Target, a DUF4279 domain-containing protein from Pseudomonadota: MESYIELSVISSILCSDEIVNFLGMPADKNWNTGDKIENTIMVEKESGWLIKSKKIKNVELDIQINSIINRIKGIEYKFKEISTLNETDVQLSAVIYYEEEPPLFFKKEIITWLSEIGASVDIDLYAI

Starting antibody Fv: VH: EVQLLESGGGLVQPGGSLRLSCAASGFTVSDYAMNWVRQAPGKGLEWVSSISSSKNNTYYADSVKGRFTISRDNSKNTLYLQMNSLRAEDTAVYYCAGERGREGMSVWGQGTTVTVSS VL: DIQMTQSPSSLSASVGDRVTITCRSSQRILKMLNWYQQKPGKAPKLLIFVASSLHSGVPSRFRGSGSETDFTLTISGLQPEDSATYYCQQSFYPPTTFGGGTKVEIK

Structure prediction before any mutation:
Amino acid sequence: MESYIELSVISSILCSDEIVNFLGMPADKNWNTGDKIENTIMVEKESGWLIKSKKIKNVELDIQINSIINRIKGIEYKFKEISTLNETDVQLSAVIYYEEEPPLFFKKEIITWLSEIGASVDIDLYAI
Amino acid sequence: EVQLLESGGGLVQPGGSLRLSCAASGFTVSDYAMNWVRQAPGKGLEWVSSISSSKNNTYYADSVKGRFTISRDNSKNTLYLQMNSLRAEDTAVYYCAGERGREGMSVWGQGTTVTVSS
Amino acid sequence: DIQMTQSPSSLSASVGDRVTITCRSSQRILKMLNWYQQKPGKAPKLLIFVASSLHSGVPSRFRGSGSETDFTLTISGLQPEDSATYYCQQSFYPPTTFGGGTKVEIK
């Protein structure tokens, strides 16, 4: 099993520079509405800002999530604020490549932190 | 050509119900944040309700919460407003309007009239 | 909810005049403010979005400016067809809210 965690802010009304300025934090990856989606003829319908953990084998999901927690320590309230704007969302994504179904477990502290930053959770599972 | 067409307005007694429809042509309603905006006779514009473009988050003015329900049917490219427990102060022309991204409400219908009277 | 205060509520001006309409929000909204024009018996039309961007097909005599809490719509060289009611609307915080409107009449 290999996995990584992404924390993203997706917006129809803010561009990526505005998200950066609002959060006071640069992205690992960003894009704007209208940008071409690589290897397609499609374009991005929303702007985005994201940070991600390293892709790691055989590590519990909450350890990966804690690396993201540490990266935004002290600015959690800014994520909560931005999540309340029109057409703007904060999302935690877990991307997991597995051979056998992994256990998915979120400790109470992680759930509390997700609520504090106004985040939803998305899980992408890929059998290999 | 981009168009919105409202229907379902009419005369109704207080406490009654109506369902407004807004049919879209020339664009896909799921690509837009869709809004209902009303205007009472001789008054300004009042936002009533919205449904977000990608998440189906719904929002309501305090004056209509618990009485009105916004929805859309993407297979019919149509926005709806279910209005229950109607009051005289709900009397207005009801517009639907589409907003894509940060471009404002760029698409408007011509409105449908709702009259709540004994 | 964000309160949007427009002033004046009405004005009367001559063809060729410059008119200025102001809109103030109760909280900072960056530049997420739109302006609409409405003529009697018609649906509103978008004029300006994101404080200063002119919507397609809108004459260049319309100009929007401002940010944060204070916004202005200016019409330079007023024309007879500009007789209408003008509304501002903030799109930053849900729920979106309109100003009370400004009626512009031609003398």
């Amino acid at each position: 099993m290999e996995s990584y965690i992404e924390l993203s802010v997706i917006s129809s009304i803010l561009c990526s520079d505005e998200i950066v300025n609002f959060l006071g934090m640069p992205a690992d990856k960003n894009w704007n509405t209208g940008d071409k989606i690589e290897n397609t003829i499609m374009v991005e319908k929303e702007s985005g800002w994201l940070i991600k953990s390293k892709k790691i084998k055989n590590v519990e999901l909450d350890i990966q999530i804690n690396s993201i927690i540490n990266r935004i320590k002290g600015i959690e309230y800014k994520f909560k604020e931005i999540s309340t704007l029109n057409e703007t969302d904060v999302q935690l994504s877990a991307v997991i490549y597995y051979e056998e179904e992994p256990p998915l477990f979120f400790k109470k502290e992680i759930i509390t932190w997700l609520s504090e930053i106004g985040a939803s959770v998305d899980i992408d599972l890929y059998a290999i | 050509e981009v168009q919105l067409l409202e229907s379902g307005g009419g005369l109704v007694q207080p406490g009654g119900s109506l369902r407004l429809s807004c049919a879209a042509s020339g664009f896909t309603v799921s690509d837009y944040a869709m809004n209902w905006v009303r205007q009472a006779p001789g008054k300004g514009l009042e936002w009533v309700s919205s449904i977000s473009s990608s998440k189906n988050n719904t929002y309501y003015a305090d004056s209509v919460k618990g009485r009105f329900t916004i929805s859309r049917d993407n297979s019919k490219n149509t926005l709806y407003l279910q209005m229950n427990s109607l009051r005289a102060e709900d009397t207005a022309v009801y517009y639907c309007a589409g907003e894509r991204g940060r471009e404002g409400m760029s698409v408007w219908g011509q409105g449908t009239t709702v009259t709540v009277s004994s | 909810d964000i309160q949007m205060t427009q002033s004046p509520s009405s004005l009367s001006a001559s063809v060729g005049d410059r008119v200025t309409i102001t809109c103030r929000s109760s909280q900072r909204i960056l530049k997420m403010l739109n302006w609409y024009q409405q003529k009697p018996g018609k649906a509103p039309k978008l004029l300006i979005f994101v404080a200063s961007s002119l919507h397609s097909g809108v004459p260049s005599r319309f100009r929007g400016s401002g940010s944060e809490t204070d916004f202005t719509l200016t019409i330079s060289g007023l024309q007879p067809e500009d007789s209408a009611t003008y509304y501002c609307q903030q799109s930053f915080y849900p729920p979106t809210t309109f100003g009370g409107g400004t009626k512009v009449e031609i003398k």

The site combines the target's I10 to C15 stretch, helical E18 and F22, the K45/E46 loop, and S83 to Q91, which runs from a helix through a loop into a strand. Numbering is sequential along each chain. Binder residues are marked VH or VL, and unmarked residues are the target's.

Every structure and binding outcome here is computed rather than measured. Each round mutates the reference, meaning the best design so far.

Round 1. Is VH R102->T / VL Y93->H predicted to gain or lose affinity? VH R102, in CDR-H3, lies against I13 and forms a salt bridge with E18. VL Y93, in CDR-L3, rests on L85.

Result: It is predicted to lose a great deal, and no reliable complex emerges. Threonine lacks the charge and reach to pair with E18, though either mutation could be responsible.

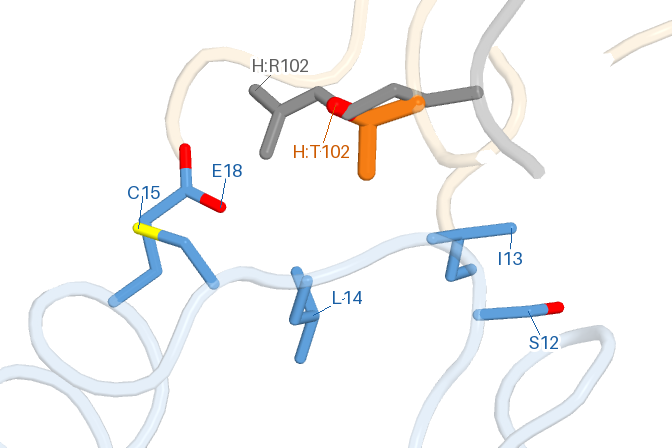
VH R102->T near target I13 and E18, with the old side chain gray, the new one orange and target residues blue. Dashes in these pictures mark polar contacts in a single prediction; only those that persist from model to model count as bonds in the text.

Round 2. Does VH N57->L / VH R102->G improve predicted binding? VH N57, in CDR-H2, only grazes D89, while VH R102 meets I13 and E18.

Result: No, predicted binding is far worse, with no dependable docking. Glycine removes the arginine side chain altogether, making that loss a suspect shared with round 1.

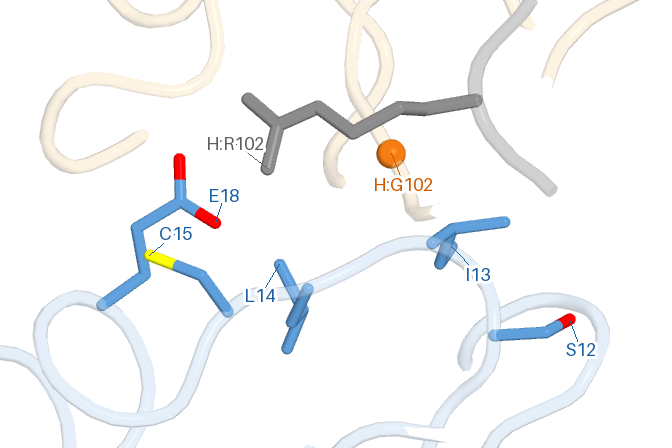
VH R102->G near target I13 and E18.

Round 3. How does VH E99->Q / VL M32->I compare with the reference? VH E99 has no lasting target contact. VL M32, in CDR-L1, brushes I13, L14 and E18.

Result: It is predicted to bind more tightly and becomes the reference. VL I32 and the unchanged VL F92 now pack against L14, and VH Q99 just reaches I13. Better hydrophobic fit could explain this, as could removing a negative charge from a binder facing an acidic site.

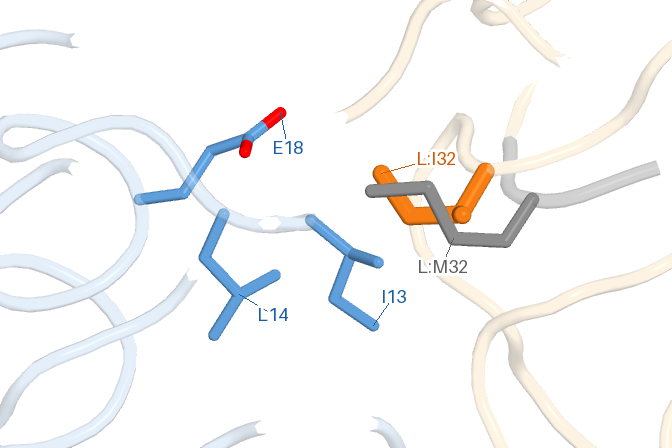
VL M32->I beside target I13, L14 and E18.

Round 4. Is VH D31->S / VL I32->M / VL F92->Q / VL Y93->N expected to raise or lower affinity? VH D31 pairs with K45, and VL I32 touches L14. VL F92 covers L14 and L85 and bonds backbone to backbone with N86. VL Y93 sits on L85.

Result: It is expected to lower it. The K45 salt bridge goes, packing on L14 fades, and VL N93 and VL P94 no longer sit firmly on L85. VL Q92 keeps its L85 and N86 contacts, and VH S53 gains a backbone hydrogen bond to E87. Thinner hydrophobic cover probably contributes.

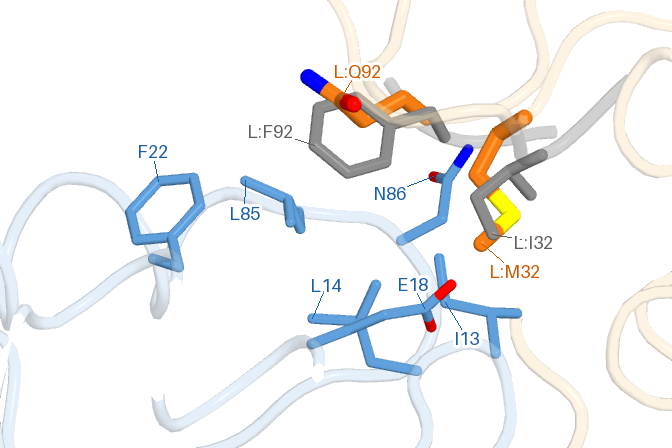
VL F92->Q and VL I32->M around target L14, L85 and N86.

Round 5. Is VH K55->T / VH R102->P / VL F92->W / VL P94->M predicted to bind better? VH K55 forms a salt bridge with D89. VH R102 now hydrogen-bonds to the S12 and I13 backbone and contacts I13, C15 and E18. VL F92 touches L14, and both it and VL P94 meet L85 and N86.

Result: No, modelled binding is much worse, and the complex is unresolved. Both basic side chains are gone and proline has no backbone NH to donate, but the blame cannot be divided among the mutations.

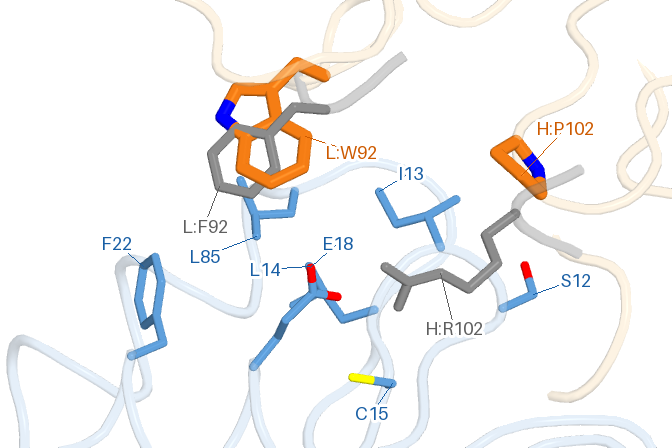
VL F92->W and VH R102->P near target I13, L14, E18 and L85.

Round 6. How does VH R102->W alone compare with the reference? The arginine holds the S12 and I13 backbone, lies along I13 and C15, and pairs with E18.

Result: It is predicted to bind far more weakly, with no trustworthy placement. This single mutation suffices to undo the modelled interface. Tryptophan offers ample surface, so the position probably needs arginine's charge, slender shape or both.

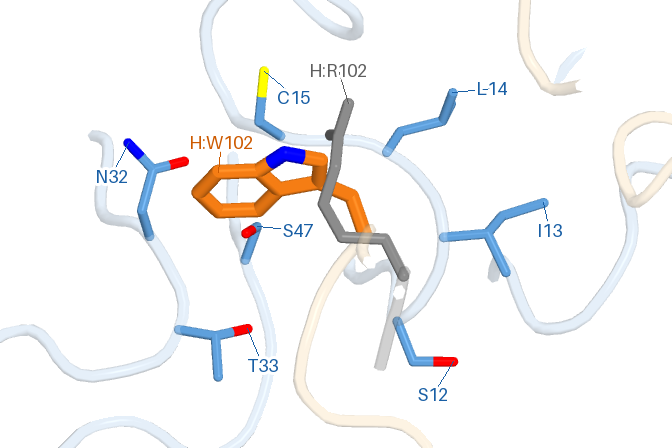
VH R102->W with target S12, I13, L14 and C15.

Round 7. Is VH R102->L / VL I32->T expected to gain or lose affinity? VH R102 spans S12, I13, C15 and E18, and VL I32 leans on L14.

Result: A large loss is expected, and the docking is uncertain. Leucine can mimic arginine's hydrocarbon stem but not its charged tip. The more polar VL T32 may add to the cost.

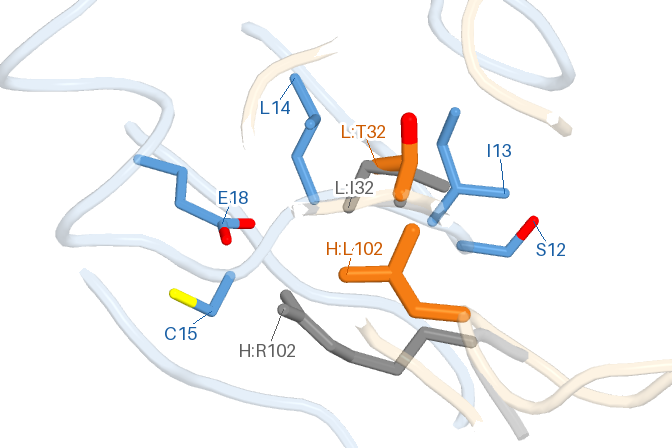
VH R102->L and VL I32->T near target I13, L14 and E18, with the variant laid onto the earlier design's pose.

Round 8. Does VH N57->R improve predicted binding? The asparagine makes no persistent target contact in this reference.

Result: Yes, predicted binding goes up, and this becomes the reference. VH R57 forms a salt bridge with D89, which VH K55 gives up, and hydrogen-bonds to the T88 backbone. VH S53 gains a backbone bond to E87, and VL P94 reaches T84. A long, positive side chain seems to suit this acidic strand.

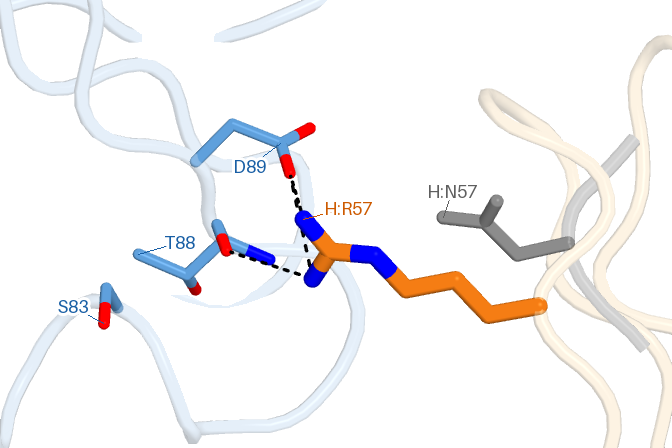
VH N57->R beside target S83, T88 and D89.

Round 9. How does VH S53->Y / VL F92->V compare with the reference? VH S53 hydrogen-bonds to E87. VL F92 covers L14, F22 and L85 and bonds to the N86 backbone.

Result: It is expected to bind more weakly. VH Y53 trades E87 for packing on S12 and E46. VL V92 keeps L85 and N86 and finds I13, but lets go of L14 and F22. The bonds from VH R57 to T88 and VH R102 to S12 also lapse, suggesting a shifted fit.

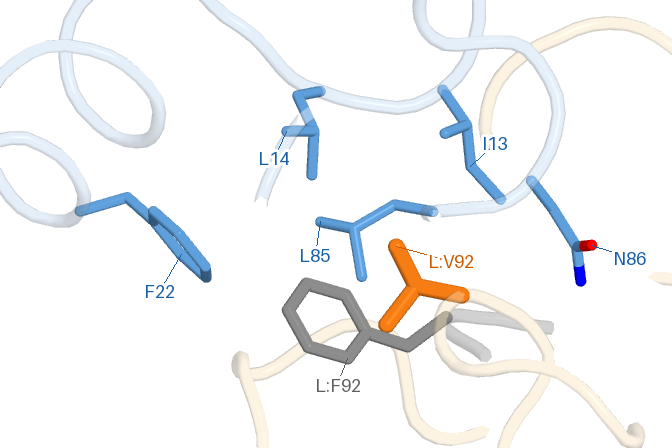
VL F92->V among target I13, L14, F22, L85 and N86.

Round 10. Is VH S53->R / VL I32->L / VL S91->A / VL T96->Y predicted to raise or lower affinity? VH S53 bonds to E87, and VL I32 contacts L14. VL S91 makes a backbone hydrogen bond to N86, which VL T96 skims.

Result: It is predicted to lower it sharply, leaving no credible complex. Large residues replacing small ones may crowd N86 and E87, though no mutation is isolated.

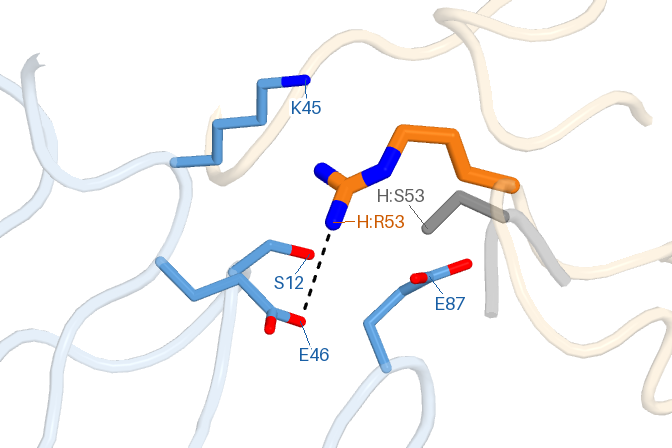
VH S53->R near target S12, E46 and E87.

Round 11. Is VL T96->S expected to bind better? This CDR-L3 threonine makes only glancing contact with N86.

Result: No, predicted binding stays about the same, and the reference is kept. Serine hydrogen-bonds to N86 while VL P94 leaves T84, changes that may offset each other.

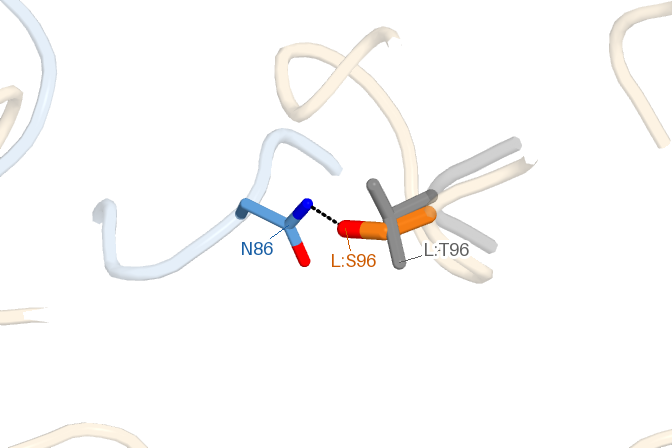
VL T96->S beside target N86.

Round 12. How does VH R102->Y / VL Y93->L compare with the reference? VH R102 engages S12, I13 and E18, and VL Y93 lies on L85.

Result: It is predicted to bind far more weakly, without a convincing orientation. Tyrosine's neutral hydroxyl cannot replace a salt bridge, which fits the other substitutions here, although VL L93 could also contribute.

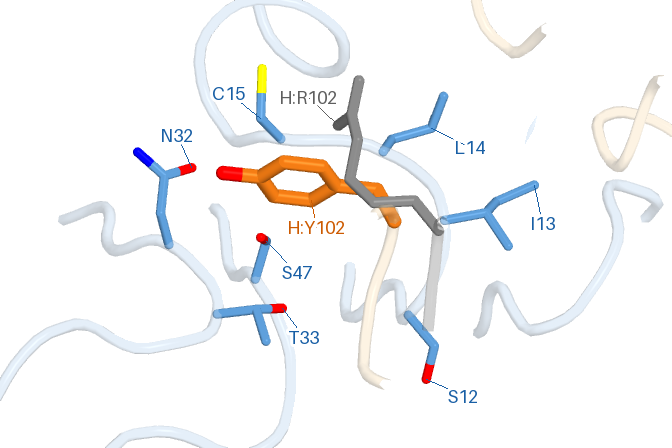
VH R102->Y with target S12, I13, L14 and C15.

Round 13. Is VH S54->Y / VL F92->I predicted to gain or lose affinity? VH S54 lightly touches E46, E87 and D89. VL F92 meets L14, F22, L85 and N86.

Result: Likely neither, so the reference stands. VH Y54 packs against D89. VL I92 retains L14, L85 and N86 and adds I13, while VL L30 takes over F22. VH R57 gains a bond to the S83 backbone, and VH R102 loses its bond to S12. A ring seems dispensable at VL 92, at least in this pairing.

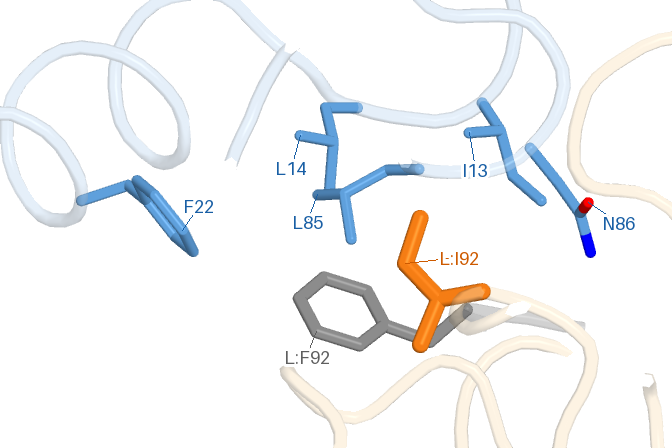
VL F92->I among target I13, L14, F22, L85 and N86.

Round 14. Does VL S91->D / VL P94->A improve predicted binding? VL S91 bonds to N86 through the backbone, and VL P94 nestles against T84, L85 and N86.

Result: No, predicted binding is worse. VL D91 adds a hydrogen bond to N86 and VH S54 gains one to E46, but VL A94 keeps only N86. VH S53 releases E87, and VH R57 releases T88. Lost proline packing or added negative charge may outweigh the new bonds.

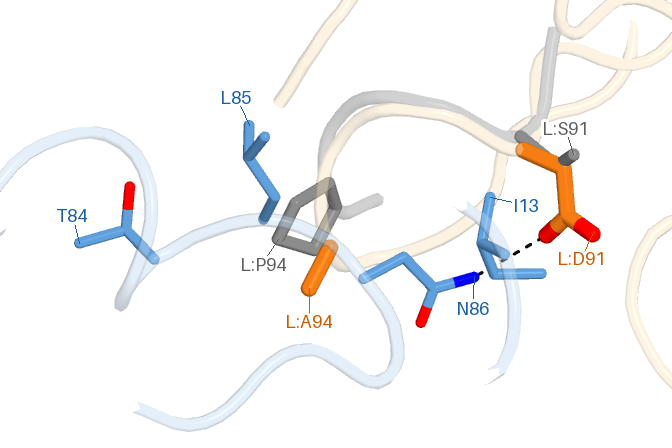
VL P94->A and VL S91->D near target T84, L85 and N86.

Round 15. How does VH A33->E / VH S54->R / VL Y93->K / VL T96->S compare with the reference? VH A33 grazes E87, and VH S54 skims E46, E87 and D89. VL Y93 rests on L85, and VL T96 brushes N86.

Result: It is predicted to bind more tightly, and all these mutations are carried forward. VH R54 forms salt bridges with E46 and D89, packs against I10 and E46, and makes a backbone bond to E87. VH E33 hydrogen-bonds to N86, despite sitting near the like-charged E87. VL K93 keeps L85, VL S96 only brushes N86, and VL P94 loses T84 and L85. The arginine amid acids is a plausible driver, but it is not tested alone.

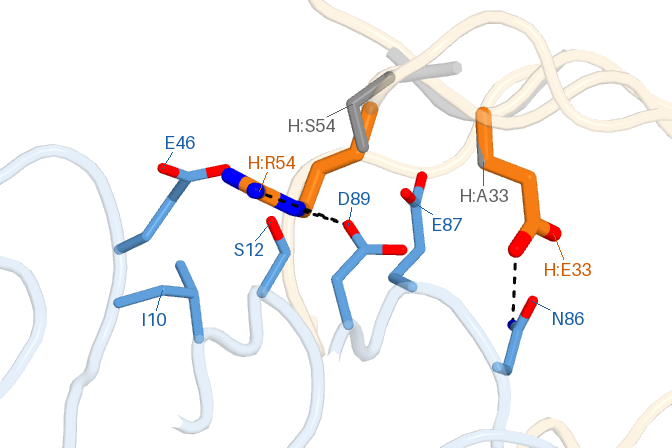
VH S54->R and VH A33->E among target I10, E46, N86, E87 and D89.

Round 16. Is VH R57->N expected to raise or lower affinity? The arginine forms a salt bridge with D89.

Result: Computed affinity stays about level, and the reference keeps its arginine. Asparagine hardly reaches D89, while VH E33 gains packing on E87. With VH R54 now pairing with D89, the charge that helped in round 8 may be redundant.

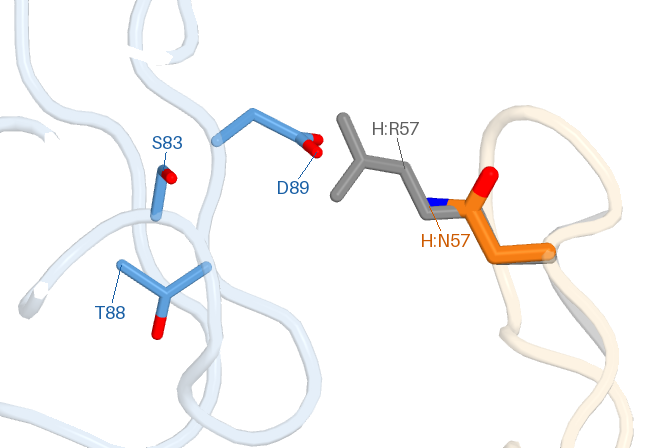
VH R57->N beside target S83, T88 and D89.

Round 17. Is VH G101->A / VL F92->Y predicted to bind better? VH G101 lightly touches S12 and I13. VL F92 covers L14 and L85 and bonds to the N86 backbone.

Result: No, modelled binding is about the same, and neither mutation is kept. Both new residues repeat the old contacts, so the extra methyl and hydroxyl appear to be tolerated without adding anything.

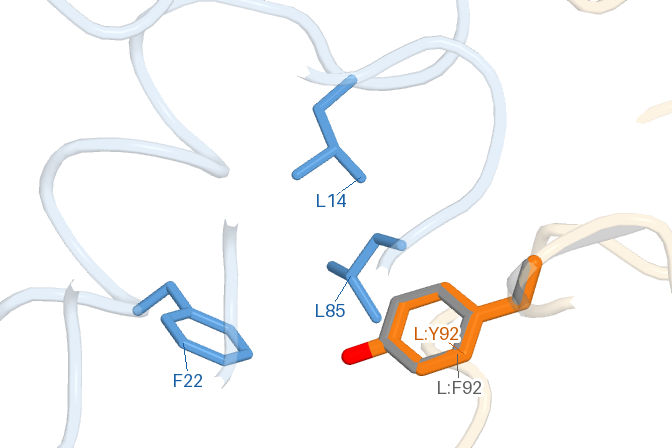
VL F92->Y near target L14, F22 and L85.

The best design comes from round 15, and its modelled binding is far better than the start's, with a confidently predicted interface. It carries VH A33->E / S54->R / N57->R / E99->Q and VL M32->I / Y93->K / T96->S.

Its sequence: VH: EVQLLESGGGLVQPGGSLRLSCAASGFTVSDYEMNWVRQAPGKGLEWVSSISSRKNRTYYADSVKGRFTISRDNSKNTLYLQMNSLRAEDTAVYYCAGQRGREGMSVWGQGTTVTVSS VL: DIQMTQSPSSLSASVGDRVTITCRSSQRILKILNWYQQKPGKAPKLLIFVASSLHSGVPSRFRGSGSETDFTLTISGLQPEDSATYYCQQSFKPPSTFGGGTKVEIK

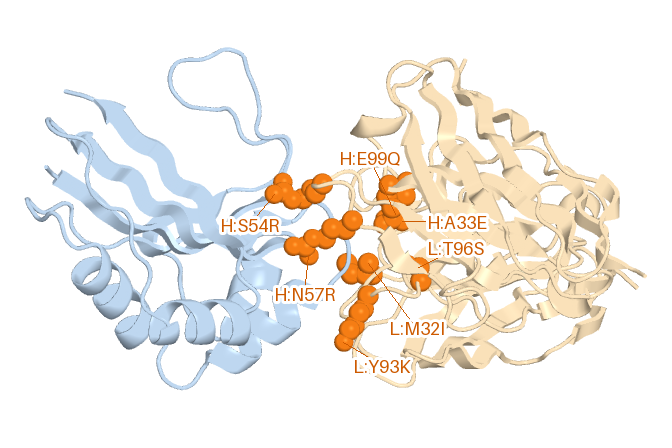
The whole final complex, with the target pale blue, the binder pale orange and side chains that differ from the start as orange spheres.

Above all, the predictions favor arginine at VH 102, lying along I13 and pairing with E18. Every variant replacing it loses a reliable complex, though only tryptophan is tried alone. They also favor long, positive side chains in CDR-H2 facing E46 and D89, with VH R57 apparently optional once VH R54 is present.

Over I13, L14 and L85, the predictions favor hydrophobic cover: isoleucine at VL 32, and phenylalanine at VL 92, where isoleucine and tyrosine also appear acceptable. Around N86 and E87, they favor keeping the backbone bonds of VL 91 and VL 92, proline at VL 94 and a small hydrogen-bonding serine at VH 53.

On the weaker evidence of combined mutations, they disfavor bulk at VH 53, valine or glutamine at VL 92, and aspartate at VL 91 paired with alanine at VL 94. An added hydrogen bond does not by itself signal better predicted binding, because contacts elsewhere can slip as it forms.